# Reshaping a nanobody against a bacterial enamine/imine deaminase

The starting design was a 121-residue nanobody set against a patch of loops and helices on a bacterial enamine/imine deaminase. Every structure and binding effect described here is a computed best guess, and none was measured.

Target sequence: MTSNEPPFNWGVPWEDAYGFDQAQQVGDTVYISGQLPHDDKGLVGEGDLGKQLESTFEHLDGVLEHFGATRRQVVQTTVILVDLRENFDAAAAAHRAYFAGRRPTSTTFGVVDLAIPGQLVEISAVVRLDLPR

Starting nanobody: EVQLVESGGGVVQPGGSLRLSCAASGFTFSDYNMYWYRQAAGIERELIASIYTDGGTRYVDSVKGRFTISRDNSENTMYLQMNSLRAEDTGLYYCAAFNLELFGSGEGIYWGQGTLVTVSS

Residues are numbered sequentially along each chain, not by an antibody scheme. The nanobody used both its framework and its binding loops, the CDRs. Its Y35 (CDR1) and Y52 (CDR2) hydrogen-bonded to target D16, with which its R58 formed a salt bridge. In CDR3, F98, L100, F103 and I109 together covered target P13, W14, A17, Y18 and I116. Framework residues Y37, R45 and W111 met the target around G11 to P13 and D40.

## 1. Positions 100 and 104

The first variant changed L to D at position 100 and G to P at position 104, both in CDR3. It was predicted to bind better and became the best design so far. Binder D100 lay against target Y18 as the leucine had, while P104 rested on target P117, which glycine had only grazed. Proline may have added contact and stiffened the loop, but neither mutation was tested alone.

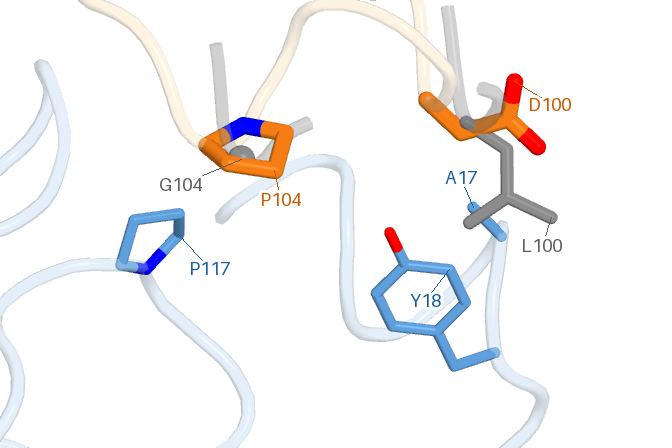
L to D at 100 and G to P at 104, with old side chains gray, new ones orange, and target A17, Y18 and P117 blue. Each close-up shows one of several predicted models, with close polar atoms joined by dashes; a bond that most other predictions lack is treated as absent in the text.

## 2. Positions 107 and 109

Changing E to D at position 107 and I to R at position 109 was expected to hurt greatly, and the nanobody could not be placed reliably. Binder E107 had made no stable contact, whereas I109 had touched target P13, W14 and K41. Putting a positive charge against those rings and beside a lysine was the likelier problem.

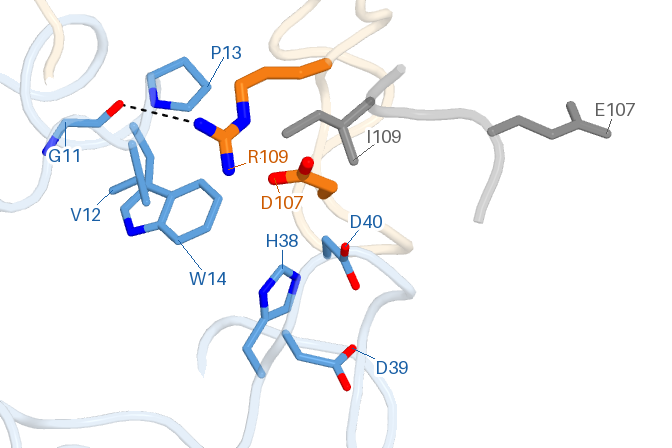
E to D at 107 and I to R at 109, with target P13, W14 and D40.

## 3. Positions 52 and 100

With Y to V at position 52 and D to G at position 100, predicted binding was far worse. The smaller residues lost contact with target D16 and Y18, respectively. Binder Y35 also lost its hydrogen bond to target D16, suggesting that the disturbance spread beyond the mutated sites.

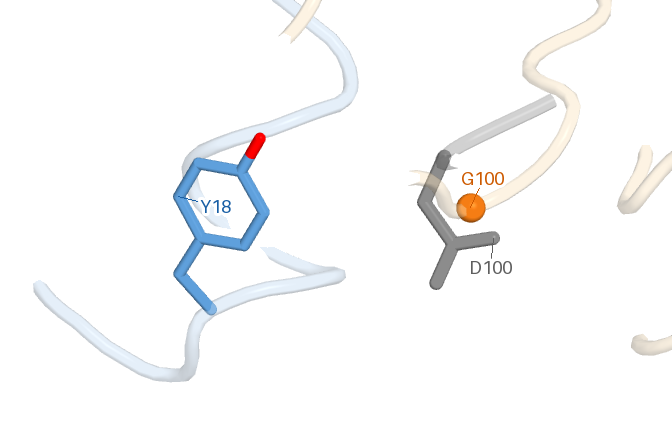
D to G at 100, with target Y18.

## 4. Positions 35 and 100

This variant combined Y to K at position 35 with D to F at position 100 and was predicted to bind far worse. No dependable arrangement emerged. Lysine might seem a natural partner for target D16, but it lacks the ring that binder Y35 had laid against target P13. The phenylalanine could also have contributed.

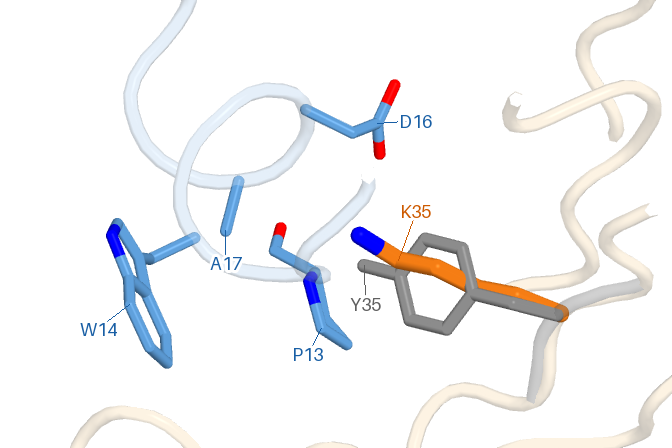
Y to K at 35, overlaid on the earlier design's pose, with target P13, W14, D16 and A17.

## 5. Position 35

On its own, Y to L at position 35 was expected to hurt badly. Leucine still touched target D16 but could not hydrogen-bond to it, and it no longer reached target P13. Nearby, binder Y37 stopped packing against target V12 and P13. This single mutation suggested that the site needs more than a nonpolar filler: tyrosine offers both a broad ring and a hydroxyl.

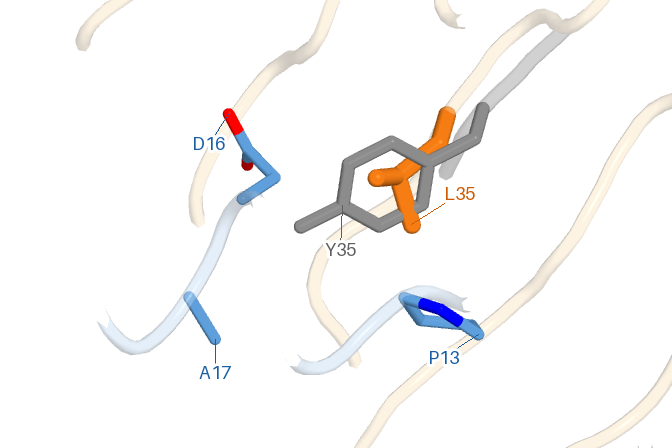
Y to L at 35, with target P13, D16 and A17.

## 6. Positions 98 and 103

Mutating F to Q at position 98 and F to N at position 103 made predicted binding much worse and left the placement uncertain. Binder F98 had covered target P13, W14 and A17, and binder F103 had met target W14, G42 and I116. Polar amides were probably poor substitutes on this largely nonpolar surface.

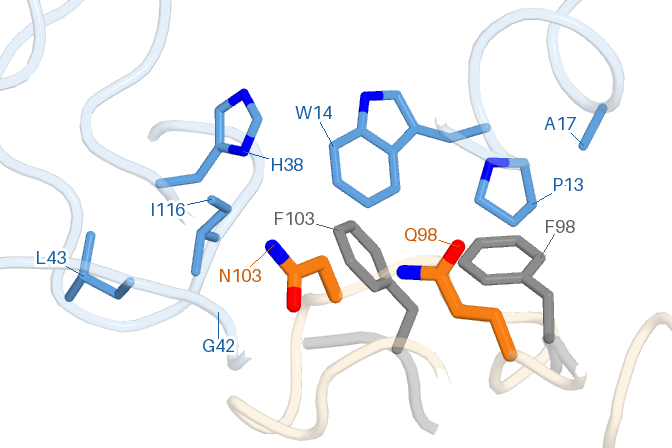
F to Q at 98 and F to N at 103, with target P13, W14, A17 and I116.

## 7. Position 104

P to M at position 104 left predicted binding about the same, so proline stayed. Methionine leaned on target A115 instead of P117, apparently trading one modest nonpolar contact for another.

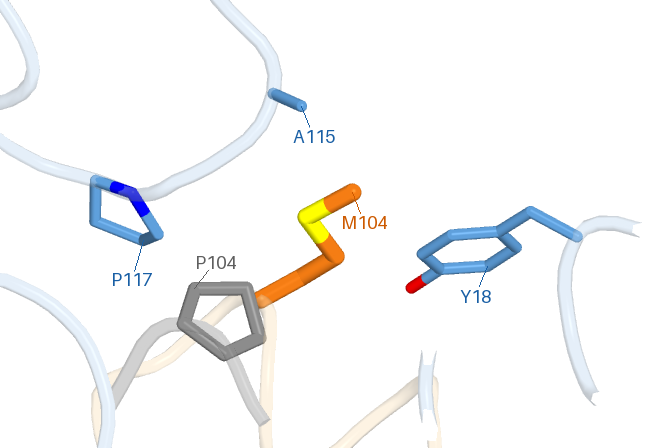
P to M at 104, with target Y18, A115 and P117.

## 8. Positions 103 and 104

The variant with F to Y at position 103 and P to Y at position 104 was predicted to bind worse. Binder Y103 kept target W14 and I116 but lost G42, and binder I109 parted from target K41. Binder Y104 left target P117 for A115 and hydrogen-bonded to target Y18. That new bond evidently did not offset the other changes.

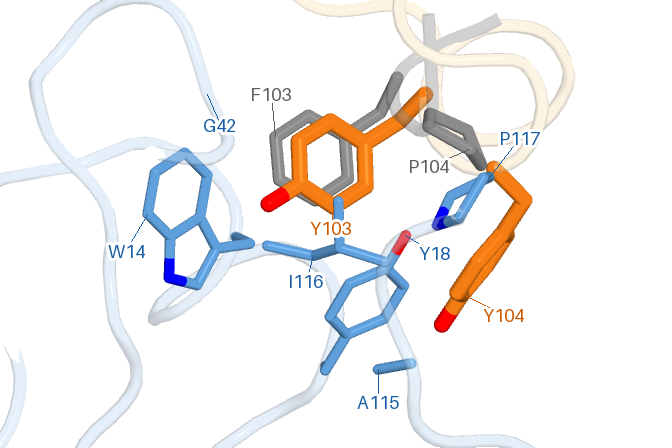
F to Y at 103 and P to Y at 104, with target W14, Y18, A115 and I116.

## 9. Positions 35 and 103

Y to M at position 35 together with F to K at position 103 was expected to hurt severely. There was no trustworthy complex to inspect. Either loss could have been responsible: the tyrosine bonded to target D16, or the phenylalanine against target W14 and I116.

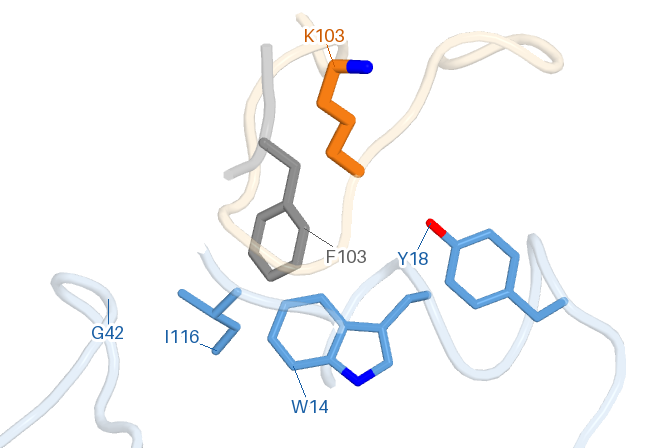
F to K at 103, with target W14, Y18, G42 and I116.

## 10. Positions 52 and 109

Next came Y to R at position 52 and I to F at position 109, a pair predicted to bind far worse. Despite its complementary charge, binder R52 did not engage target D16, and binder Y35 lost its bond there too. Binder F109 touched target D40 instead of K41, while binder W111 lost its hydrogen bond to the D40 backbone.

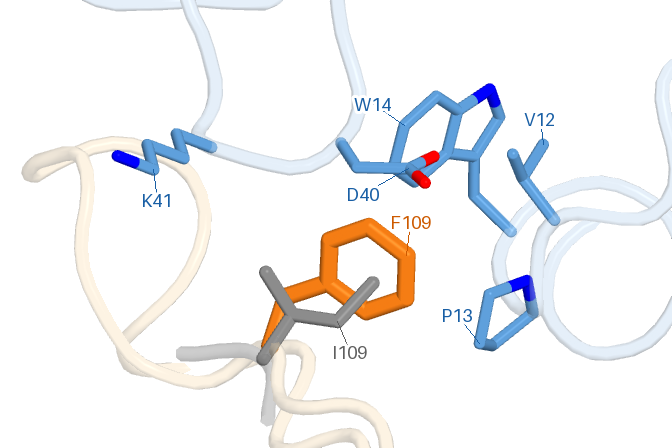
I to F at 109, with target P13, W14, D40 and K41.

## 11. Positions 104 and 109

Pairing P to G at position 104 with I to F at position 109 was expected to hurt. Glycine only brushed target I116 and P117, and binder F109 lay on target W14, D40 and G42, away from P13. Both F109 variants lost the contact of binder Y37 with target P13 and the bond from binder W111 to target D40, hinting that the larger ring crowded its neighbours.

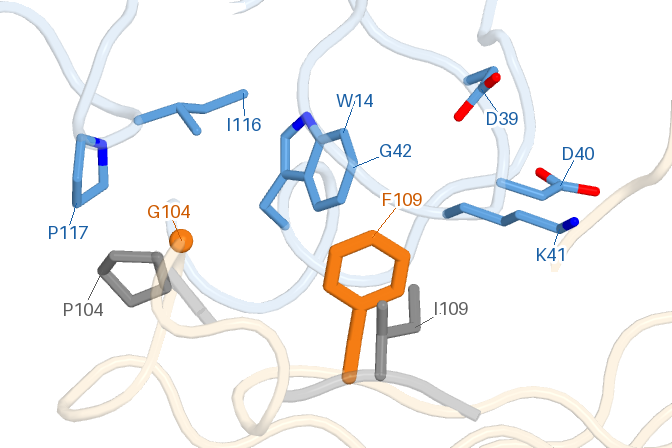
P to G at 104 and I to F at 109, with target W14, D40, G42 and P117.

## 12. Positions 108 and 109

With G to W at position 108 and I to P at position 109, the nanobody was predicted to bind better, and both mutations were carried forward. Binder G108 had made no lasting contact, but tryptophan spanned target W14, H38, K41, G42 and I116. The compact binder P109 still met target P13 and W14. Some interactions disappeared, including the hydrogen bond from binder W111 to target D40. The newly covered surface plausibly outweighed them, though proline may also have helped by shaping the loop.

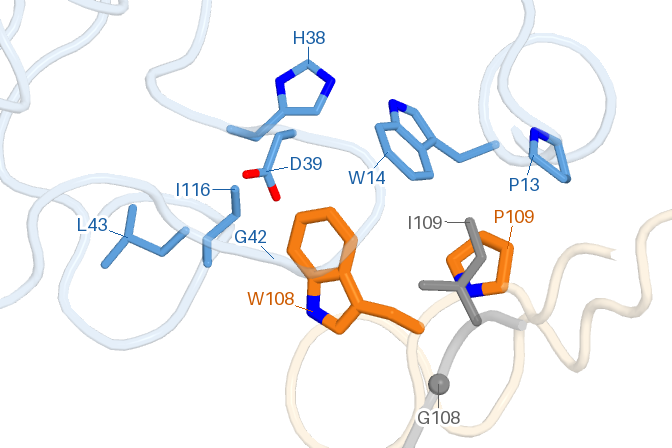
G to W at 108 and I to P at 109, with target P13, W14, H38, G42 and I116.

## 13. Position 33

N to D at position 33, in CDR1, was expected to help, making this variant the best design so far. Neither residue touched the target consistently, so the contacts do not explain the gain.

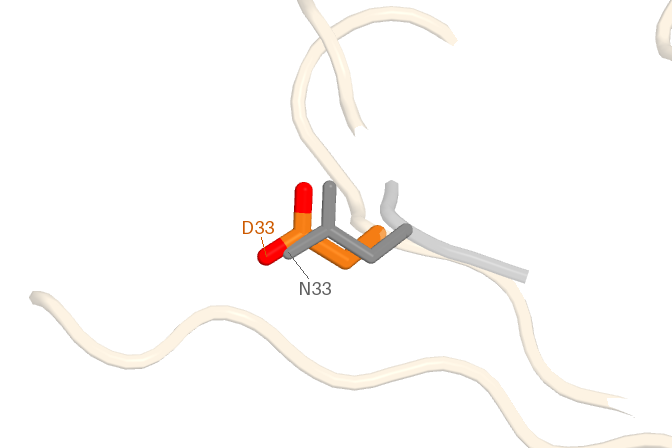
N to D at 33, with no target residue close enough to draw.

## 14. Positions 98 and 108

After F to M at position 98 and W to N at position 108, predicted binding was far worse. Binder M98 lost target A17. Binder N108 touched and hydrogen-bonded to target K41 alone, giving up tryptophan's broad coverage and the bonds it had been making to the backbone of target D39 and D40. Binder Y35 also lost its bond to target D16. Removing either ring could have contributed.

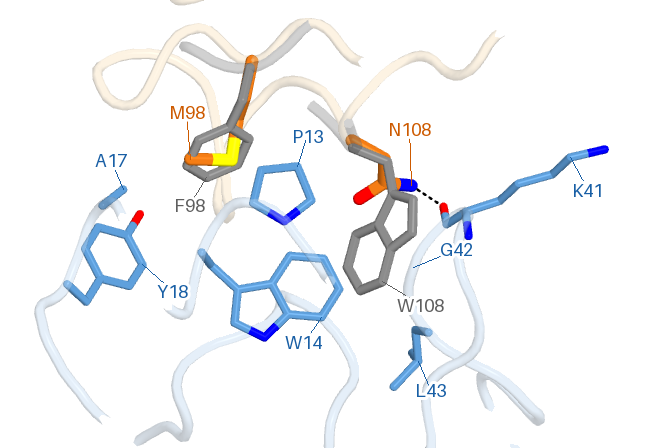
F to M at 98 and W to N at 108, with target P13, W14, A17 and K41.

## 15. Positions 35 and 103

Changing Y to F at position 35 and F to D at position 103 was expected to hurt greatly. Binder F35 stayed against target P13 and D16 but lacked the hydroxyl for a hydrogen bond, although binder S50 gained one to D16. Binder D103 left target W14 and Y18 and merely skimmed P117. The missing hydroxyl and the charge beside a nonpolar patch were both plausible causes.

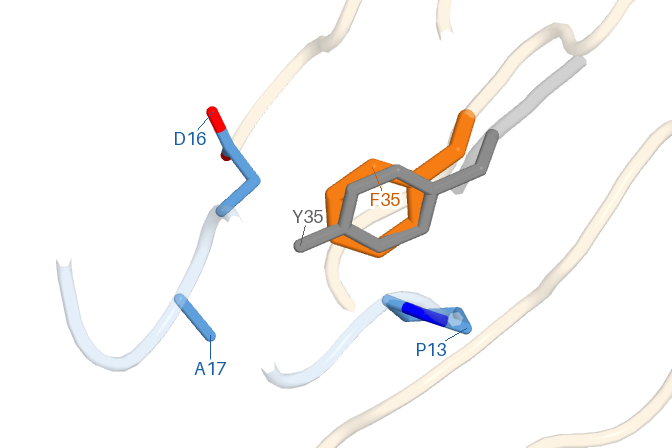
Y to F at 35, with target P13, D16 and A17.

## 16. Positions 52 and 98

The variant carrying Y to F at position 52 and F to H at position 98 was predicted to bind far worse, with no convincing fit to the target. It removed a hydroxyl that had bonded to target D16 and put a more polar ring where binder F98 had covered target P13, W14 and A17. The two effects could not be separated.

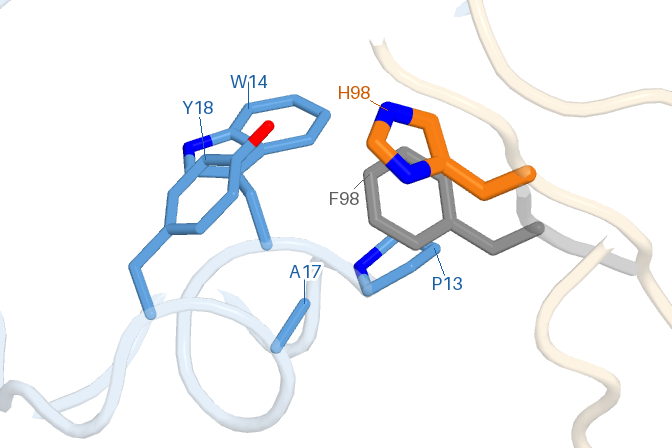
F to H at 98, with target P13, W14, A17 and Y18.

## What this target wants from a binder

The best design overall was variant 13, predicted to bind far better than the start and modelled with a confident interface. It carried D33, D100, P104, W108 and P109.

Final nanobody: EVQLVESGGGVVQPGGSLRLSCAASGFTFSDYDMYWYRQAAGIERELIASIYTDGGTRYVDSVKGRFTISRDNSENTMYLQMNSLRAEDTGLYYCAAFNDELFPSGEWPYWGQGTLVTVSS

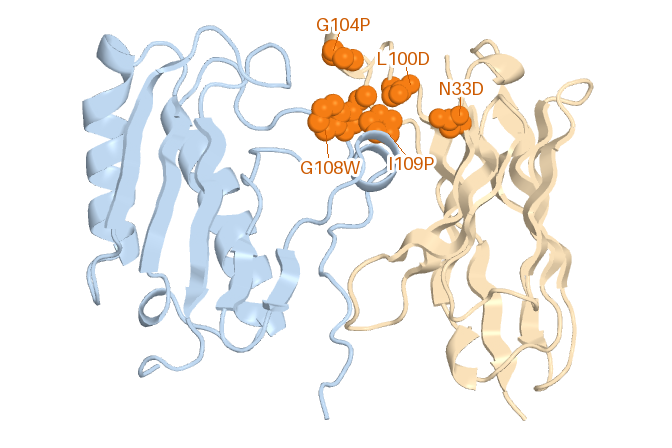
The whole final complex, with the target pale blue, the binder pale orange and side chains that differ from the start as orange spheres.

The predictions favor surrounding target D16 with hydrogen-bonding tyrosines at binder positions 35 and 52, alongside the salt bridge from R58. The evidence is most direct for Y35, which was mutated alone. Over the patch around target P13, W14 and I116, they favor phenylalanines at binder positions 98 and 103, plus tryptophan at 108 paired with a compact proline at 109. Binder Y37, R45 and W111 supplied framework contacts but were never varied.

Binder position 104 accepted proline or methionine, D100 helped only as far as its pairing with P104 could show, and D33 was favored for reasons that remain unclear. The predictions argue against bulky or charged residues at 109, polar replacements at 98 and 103, and exchanging either tyrosine for a positive charge simply because target D16 is acidic.